# An antibody Fv against a CheY-like receiver domain

An aspartate on one of the target's helices sits at the heart of this site, met by both antibody chains and followed directly by a leucine. The target is a CheY chemotaxis protein or CheY-like receiver domain from Hyphomicrobiales. The binding effects and structures described here are all predicted by computation, and none is measured.

Target sequence: MISSSTGIILVVEDEPILRMVMSDQLGDLGFTTIEAEDASAALPVLAGDLPIALMITDVELPGMDGRALAERALALRPSLGILFSTGDVAGIRLWPGFDPATMQAIGKPFEVKDLVAAMTALIKQPLEAAGEGQ

Starting Fv: VH: EVQLVESGGGLVQPGGSLRLSCAASGFDFDMSFIHWVRQAPGKGLEWVAYIFPELDRKYYADSVKGRFTISADTSKNTAYLQMNSLRAEDTAVYYCARQGFYYGNVPTALDYWGQGTLVTVSS VL: DIQMTQSPSSLSASVGDRVTITCRASQSIIHRLAWYQQKPGKAPKLLIYSAFTLQSGVPSRFSGSRSGTDFTLTISSLQPEDFATYYCQQKLSTRRTFGQGTKVEIK

The two are predicted to dock like this:
Amino acid sequence: MISSSTGIILVVEDEPILRMVMSDQLGDLGFTTIEAEDASAALPVLAGDLPIALMITDVELPGMDGRALAERALALRPSLGILFSTGDVAGIRLWPGFDPATMQAIGKPFEVKDLVAAMTALIKQPLEAAGEGQ
Amino acid sequence: EVQLVESGGGLVQPGGSLRLSCAASGFDFDMSFIHWVRQAPGKGLEWVAYIFPELDRKYYADSVKGRFTISADTSKNTAYLQMNSLRAEDTAVYYCARQGFYYGNVPTALDYWGQGTLVTVSS
Amino acid sequence: DIQMTQSPSSLSASVGDRVTITCRASQSIIHRLAWYQQKPGKAPKLLIYSAFTLQSGVPSRFSGSRSGTDFTLTISSLQPEDFATYYCQQKLSTRRTFGQGTKVEIK
Repeated sequence: MISSSTGIILVVEDEPILRMVMSDQLGDLGFTTIEAEDASAALPVLAGDLPIALMITDVELPGMDGRALAERALALRPSLGILFSTGDVAGIRLWPGFDPATMQAIGKPFEVKDLVAAMTALIKQPLEAAGEGQ
Repeated sequence: EVQLVESGGGLVQPGGSLRLSCAASGFDFDMSFIHWVRQAPGKGLEWVAYIFPELDRKYYADSVKGRFTISADTSKNTAYLQMNSLRAEDTAVYYCARQGFYYGNVPTALDYWGQGTLVTVSS
Repeated sequence: DIQMTQSPSSLSASVGDRVTITCRASQSIIHRLAWYQQKPGKAPKLLIYSAFTLQSGVPSRFSGSRSGTDFTLTISSLQPEDFATYYCQQKLSTRRTFGQGTKVEIK
């Protein structure tokens, strides 16, 4: 249907400055973002009908952690790409629920190149078509 | 360490063309946002365009859209601003500037600037 | 699209004075705003990003604040090196806009 459009990226991060900086960078790349501070804010978005192309989630979230959130997200949206942001990349990759078909992980702190590479692997649409200028 | 050096400015007649260059060093050029910002003599700052070279994502101010083209050569770590159909109001010092890398302790604003190159459009 | 209206356009002040510069956005930009300082003949220098956060190496006498669509740059005790022109810039969308600038002059 929309071969050149960007999807919406759901950013789940409890630290307000990190959440804002991530959303700003994604916006500069041409994506639309929805921010959530925790799983309770993220789950209503995931249960809705917005075209979420990717969820980027911190693993260490208050309340429901990012792994549990990812399981719930995939139950609602089986094709959703999930990018974990964590201080323990090795630990998340050893988690029994980690499925490399739909999931990637990047370390905190991370560089833009690592973010772009992970997004390219997870988003089914070409990133080059997103955010065509003016 | 981080350096941006503009070149290619000069005197040109209305309707003419110029190509500006921004040679970059000391950072990952492909994965950075590179901006052009201009300042007419005695006037304020005006954002012109930016590019993210790795994905070739380009955005322009309305005042230059259709006349200016931003591009990048990643093999040379150089951004370009091709300026066509130049007008007197395009007379300005043109700066290139880097938008900082994403994460935490690095700003998402224009943290490094070149010293600028002057473009004069005059008959 | 988003206009940034900066006030005043100029002001005169003495060393030690508290100086405030205001920037008003034509619509909500949340806190996606930066402040820059420019001295004559020099490129601009980033002071504050994300409305509140000081760039590394910027003295603590500089601060930013927000009330709705009004943003304020404050210099708590003006120093001789602070005489310059100050610009705000919004970055909510891919298109950036600057305020018109505020020139801070020695009284």

HC and LC mark the antibody's heavy and light chains, each numbered sequentially rather than by an antibody scheme. At the start, target Asp28 forms a salt bridge with LC Arg96 and a hydrogen bond with HC Gln99, while HC Phe33 rests against it and target Leu29. Each trial mutates the running best and is compared with it.

## Trial 1

HC p.Ile34Met, in CDR-H1, is predicted to be tolerated, with essentially no change in rank. Neither side chain makes a lasting contact with the target, which probably explains why this hydrophobic exchange matters so little. The starting design remains the running best.

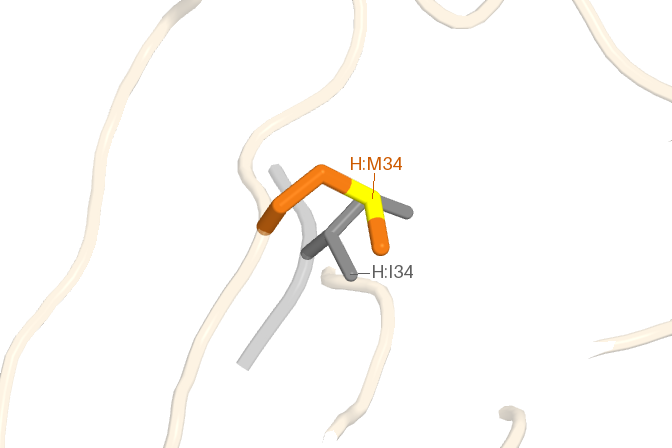
HC p.Ile34Met has no target residue near enough to draw; close-ups show old side chains in gray, new ones in orange and target residues in blue. Only one of the repeated predictions is pictured each time, with dashes for its possible hydrogen bonds; the text goes by what most predictions agree on, which may be fewer bonds.

## Trial 2

Together, HC p.Glu54Leu, p.Asn105Asp and p.Leu110Met are predicted to stabilize the complex. In CDR-H2, Glu54 has no stable partner, whereas Leu54 packs against target Val116, taking over from HC Phe52. A nonpolar side chain plausibly suits this valine better than a carboxylate does.

The CDR-H3 positions 105 and 110 make no persistent target contact before or after, although nearby HC Phe101 gains one with target Leu29. No mutation can be credited alone, and all three are carried forward.

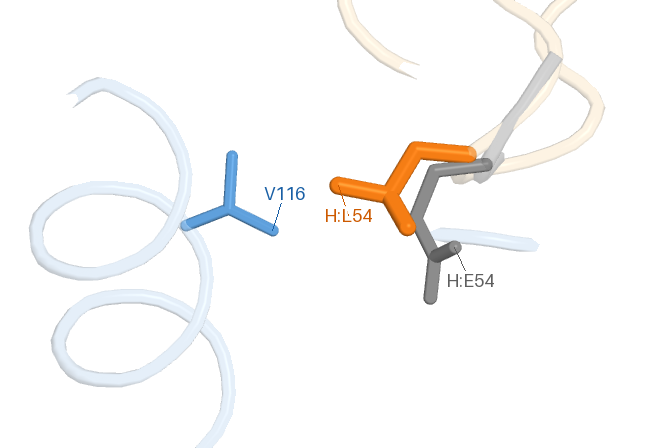
HC p.Glu54Leu beside target Val116.

## Trial 3

The combination of HC p.Phe33Leu, p.Leu54Ile and p.Thr108Gly ranks far lower and is dropped. No reliable bound structure emerges, so only the old contacts offer clues. Phe33 in CDR-H1 covers target Asp28 and Leu29, Leu54 meets target Val116, and Thr108 in CDR-H3 hydrogen-bonds to target Asp24. Losing the ring, reshaping the leucine or removing the hydroxyl could each contribute.

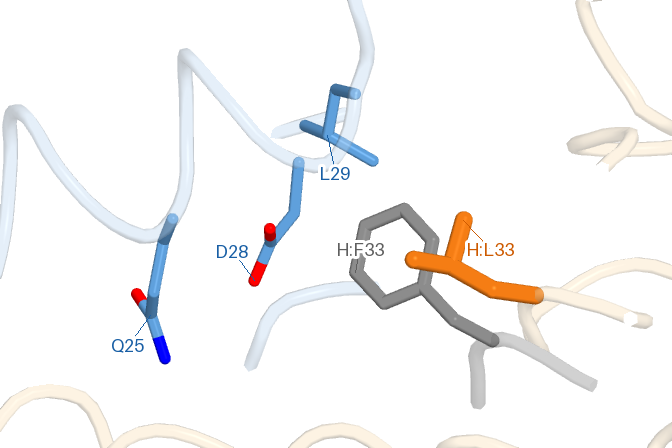
HC p.Phe33Leu with target Gln25, Asp28 and Leu29.

## Trial 4

HC p.Arg57Gln, HC p.Tyr103Gly and LC p.Thr94Gln are predicted to be severely damaging as a set, and none is kept. The variant cannot be placed on the target with confidence.

In the running best, Arg57 in CDR-H2 hydrogen-bonds to the backbone of target Leu29 and Leu127. Tyr103 in CDR-H3 lies against target Leu18, Pro109 and Phe110, a surface that glycine has no side chain to cover. LC Thr94 in CDR-L3 only grazes the target, making the HC mutations the likelier causes.

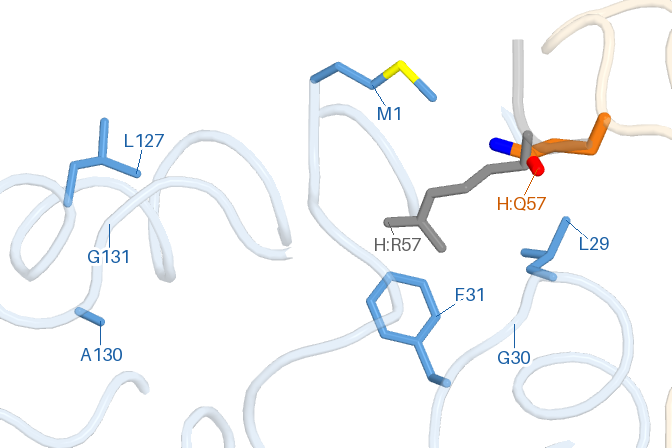
HC p.Arg57Gln amid target residues including Leu29, Leu127 and Ala130.

## Trial 5

With HC p.Phe101Tyr alone, predicted affinity is much lower, and the mutation is discarded. Phe101 in CDR-H3 nestles among target Gln25, Leu29, Val112 and Leu115. Tyrosine adds only a hydroxyl, yet the model finds no convincing binding mode. This largely nonpolar pocket may offer neither room nor a hydrogen-bond partner for that group.

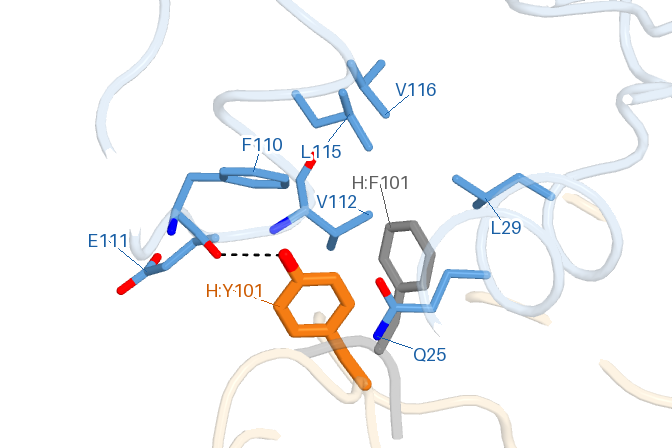
HC p.Phe101Tyr with target residues including Gln25, Leu29, Val112 and Leu115.

## Trial 6

HC p.Phe52Ser is predicted to destabilize the complex greatly, so phenylalanine stays. Its CDR-H2 ring packs against target Leu29, and with serine the binding geometry becomes uncertain. A small polar side chain probably leaves the leucine poorly covered and may also deprive the loop of support.

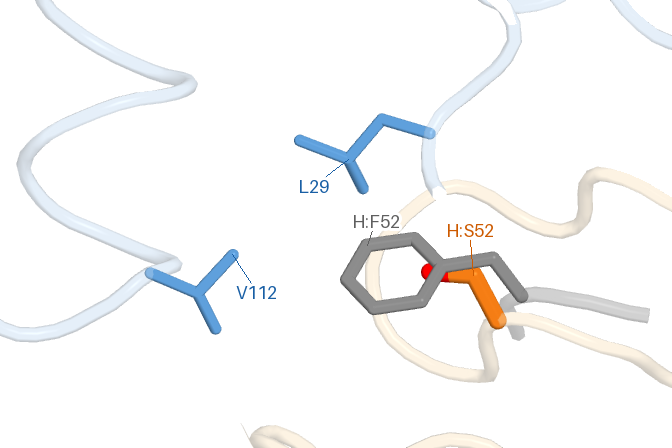
HC p.Phe52Ser near target Leu29 and Val112.

## Trial 7

HC p.Tyr102Gly, in CDR-H3, is predicted to be highly advantageous and enters the running best. The tyrosine only brushes target Gln25 and Val112, whereas glycine hydrogen-bonds to Gln25 through its backbone. Elsewhere, LC Arg32 gains a hydrogen bond to target Ser23, and LC Ser50 packs against target Met20. Shedding a bulky, little-used side chain may let the loop settle closer to the helix.

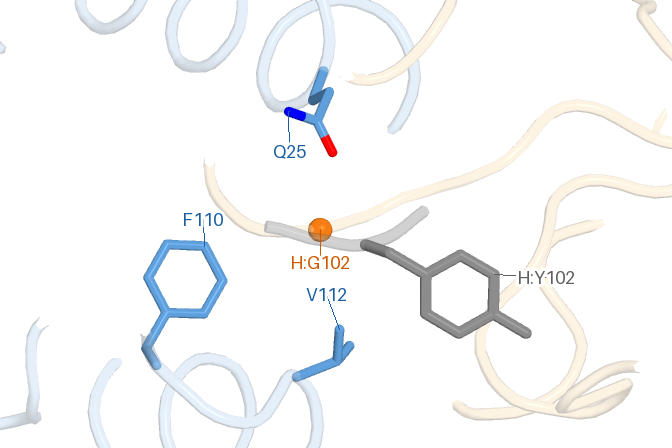
HC p.Tyr102Gly with target Gln25, Phe110 and Val112.

## Trial 8

A design carrying HC p.Arg57Gln, HC p.Phe101Leu and LC p.Arg96Lys ranks much lower and is set aside. Gln57 still hydrogen-bonds to the target backbone, though it no longer packs on target Leu127. LC Lys96 in CDR-L3 preserves the salt bridge to target Asp28.

Leu101 retains target Gln25 and Val112 but loses Leu29 and Leu115, and HC Leu54 lets go of target Val116. An underfilled pocket is a reasonable explanation, although this trial does not isolate it.

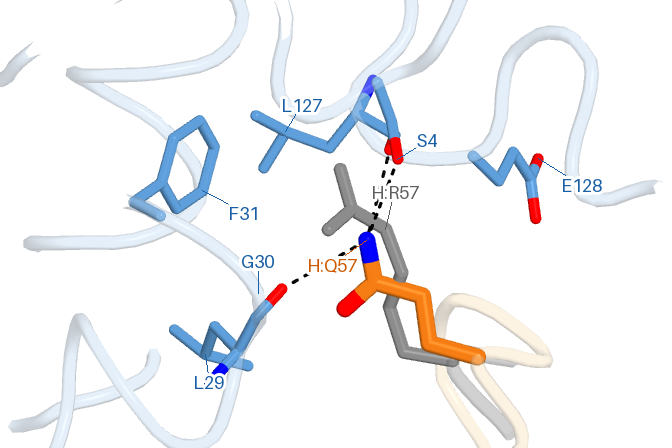
HC p.Arg57Gln with target residues including Leu29, Phe31 and Leu127.

## Trial 9

Predicted affinity is higher with HC p.Met31Gly, HC p.Gly100Asp and LC p.Thr53Asn, and all three join the running best. Their own contacts do little to explain the gain. In CDR-H1, Gly31 gives up methionine's packing on target Val112 and Lys113. Asp100 in CDR-H3 skims target Gln25, as glycine does, and LC Asn53 in CDR-L2 comes only into faint contact with target Met20.

The benefit may be indirect. LC His31 and Arg32 gain hydrogen bonds to target Asp24, although LC Lys91 loses its salt bridge there.

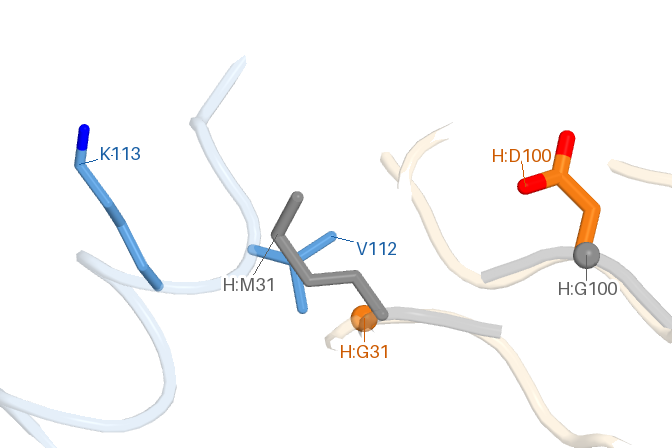
HC p.Met31Gly and p.Gly100Asp with target Val112 and Lys113.

## Trial 10

HC p.Tyr50Asn, HC p.Asp105Ser and LC p.Ser50Thr are jointly predicted to be harmful and are not retained. Tyr50 in CDR-H2 hydrogen-bonds to the backbone of target Asp28, which the shorter asparagine apparently cannot reach. Asp105, which packs on target Ile17 in the running best, gives way to a serine with only glancing contacts. LC Thr50 in CDR-L2 sits more firmly on target Met20, but that does not appear to offset the losses.

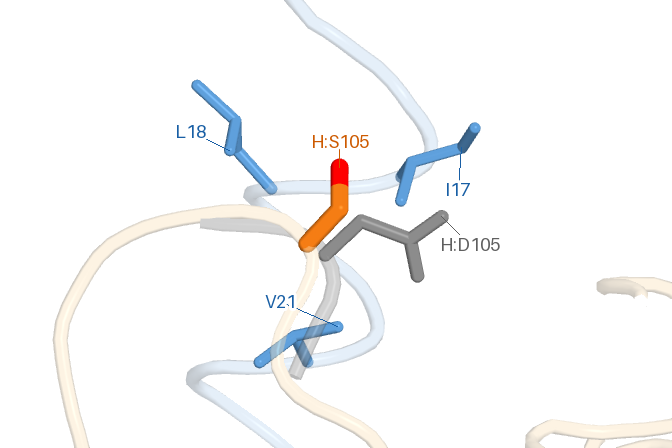
HC p.Asp105Ser with target Ile17, Leu18 and Val21.

## Trial 11

Combining HC p.Arg57Ser, p.Phe101Asn and p.Gly102Met is predicted to destabilize the complex severely, leaving the running best unchanged. Ser57 lacks arginine's hydrogen bonds to the backbone of target Leu29 and Leu127. Asn101 makes a backbone-to-backbone hydrogen bond with target Val112 but abandons the ring's hydrophobic packing. Met102 reaches target Pro109, while the bond to target Gln25 disappears. The new contacts seem poor substitutes for the old.

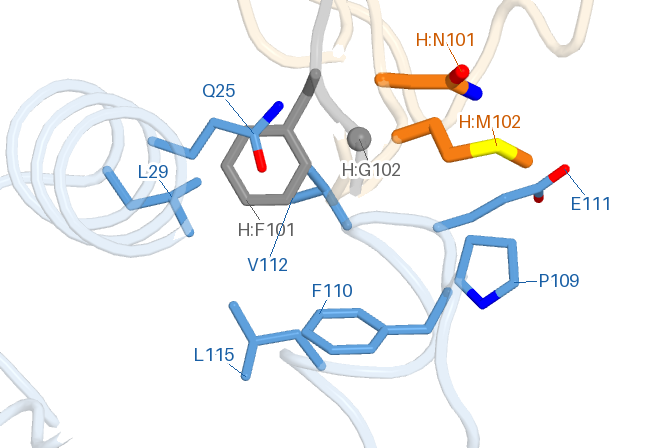
HC p.Phe101Asn and p.Gly102Met with target residues including Gln25, Pro109 and Val112.

## Trial 12

The variant with HC p.Gly102Phe, p.Gly104Asp and p.Met110Leu, all in CDR-H3, ranks far lower and is not pursued. Phe102 loses the backbone hydrogen bond to target Gln25 and makes only marginal contact, although HC Asp100 picks up such a bond. Position 104 stays at the fringe of target Leu18 and Val21, and position 110 remains out of contact.

LC Arg32 also loses its salt bridge to target Asp28. Replacing the glycines may crowd or stiffen the loop, consistent with the earlier result for tyrosine at 102.

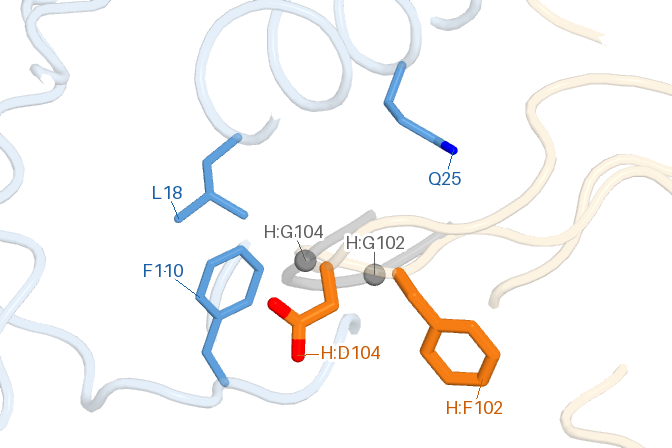
HC p.Gly102Phe and p.Gly104Asp with target Leu18, Gln25 and Phe110.

## Trial 13

HC p.Phe101Trp, HC p.Tyr103Ile and LC p.Ser50Lys give a much lower predicted affinity, and none is carried forward. Trp101 keeps most of the pocket contacts but loses target Phe110. Ile103 holds target Leu18 and Phe110 and adds Met22, while giving up Lys108 and Pro109. LC Lys50 packs on target Met20 and Val21, and LC His31 comes away from target Asp24. Poorer shape matching could be responsible, but the contacts do not clearly account for so large a drop.

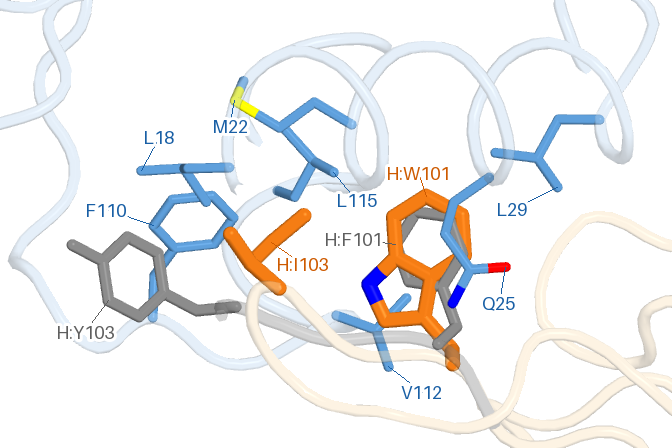
HC p.Phe101Trp and p.Tyr103Ile with target residues including Leu18, Leu29 and Phe110.

## Trial 14

Taken together, HC p.Phe52Trp, p.Leu55Ser and p.Asp105Gln are predicted to be damaging and are left out. Trp52 keeps target Leu29 and extends to Val112 and Val116, while Gln105 preserves the contact with target Ile17. In CDR-H2, however, Ser55 loses leucine's packing on target Leu29, Val116 and Leu127. That loss plausibly outweighs the larger ring's reach, though tryptophan is not tested alone.

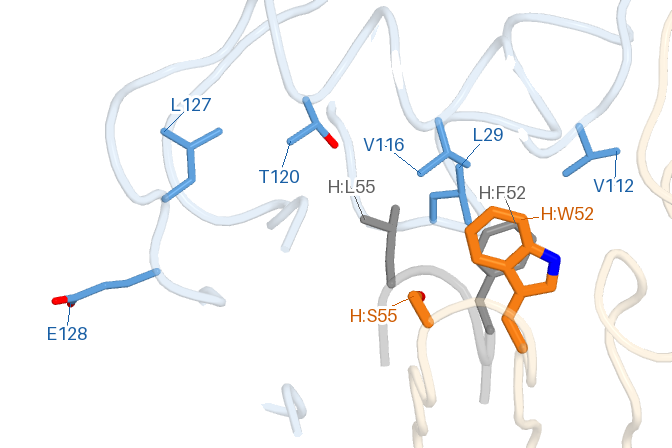
HC p.Leu55Ser and p.Phe52Trp with target residues including Leu29, Val116 and Leu127.

## The resulting design

The best design overall comes from trial 9 and ranks far higher than the start, with a confidently predicted interface. It carries HC p.Met31Gly, p.Glu54Leu, p.Gly100Asp, p.Tyr102Gly, p.Asn105Asp and p.Leu110Met, plus LC p.Thr53Asn.

Final Fv: VH: EVQLVESGGGLVQPGGSLRLSCAASGFDFDGSFIHWVRQAPGKGLEWVAYIFPLLDRKYYADSVKGRFTISADTSKNTAYLQMNSLRAEDTAVYYCARQDFGYGDVPTAMDYWGQGTLVTVSS VL: DIQMTQSPSSLSASVGDRVTITCRASQSIIHRLAWYQQKPGKAPKLLIYSAFNLQSGVPSRFSGSRSGTDFTLTISSLQPEDFATYYCQQKLSTRRTFGQGTKVEIK

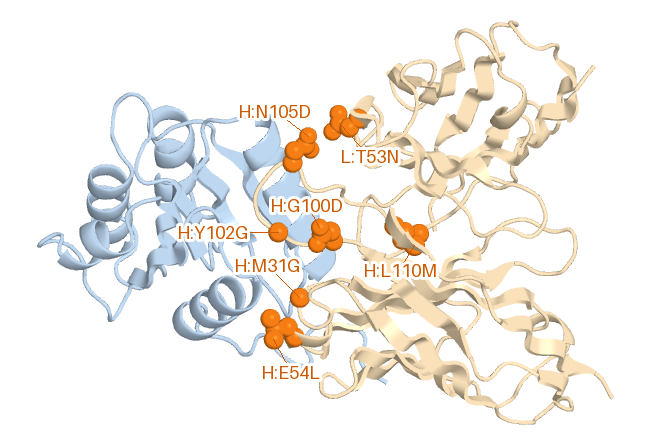
The whole final complex, with the target in pale blue, the binder in pale orange and side chains that differ from the start as orange spheres.

## What this target wants

The predictions favor nonpolar cover for the patch around target Leu29, Val112, Leu115 and Val116. Single mutations most directly support phenylalanine at HC 101 and HC 52, and glycine at HC 102, whose backbone meets target Gln25. Evidence from combined mutations also favors HC Phe33, leucines at HC 54 and 55, and HC Tyr103 against target Pro109 and Phe110.

On the polar side, the preferred models give the target's acids basic partners: LC Arg32 for Asp24, LC Arg32, Lys91 and Arg96 for Asp28, and HC Lys65 and LC Arg95 for Glu132. HC Tyr50 and Arg57 supply long hydrogen-bond donors to the target backbone.

The predictions argue against a hydroxyl on the ring at HC 101, a bulky side chain at HC 102, and small polar replacements for the residues that cover target Leu29.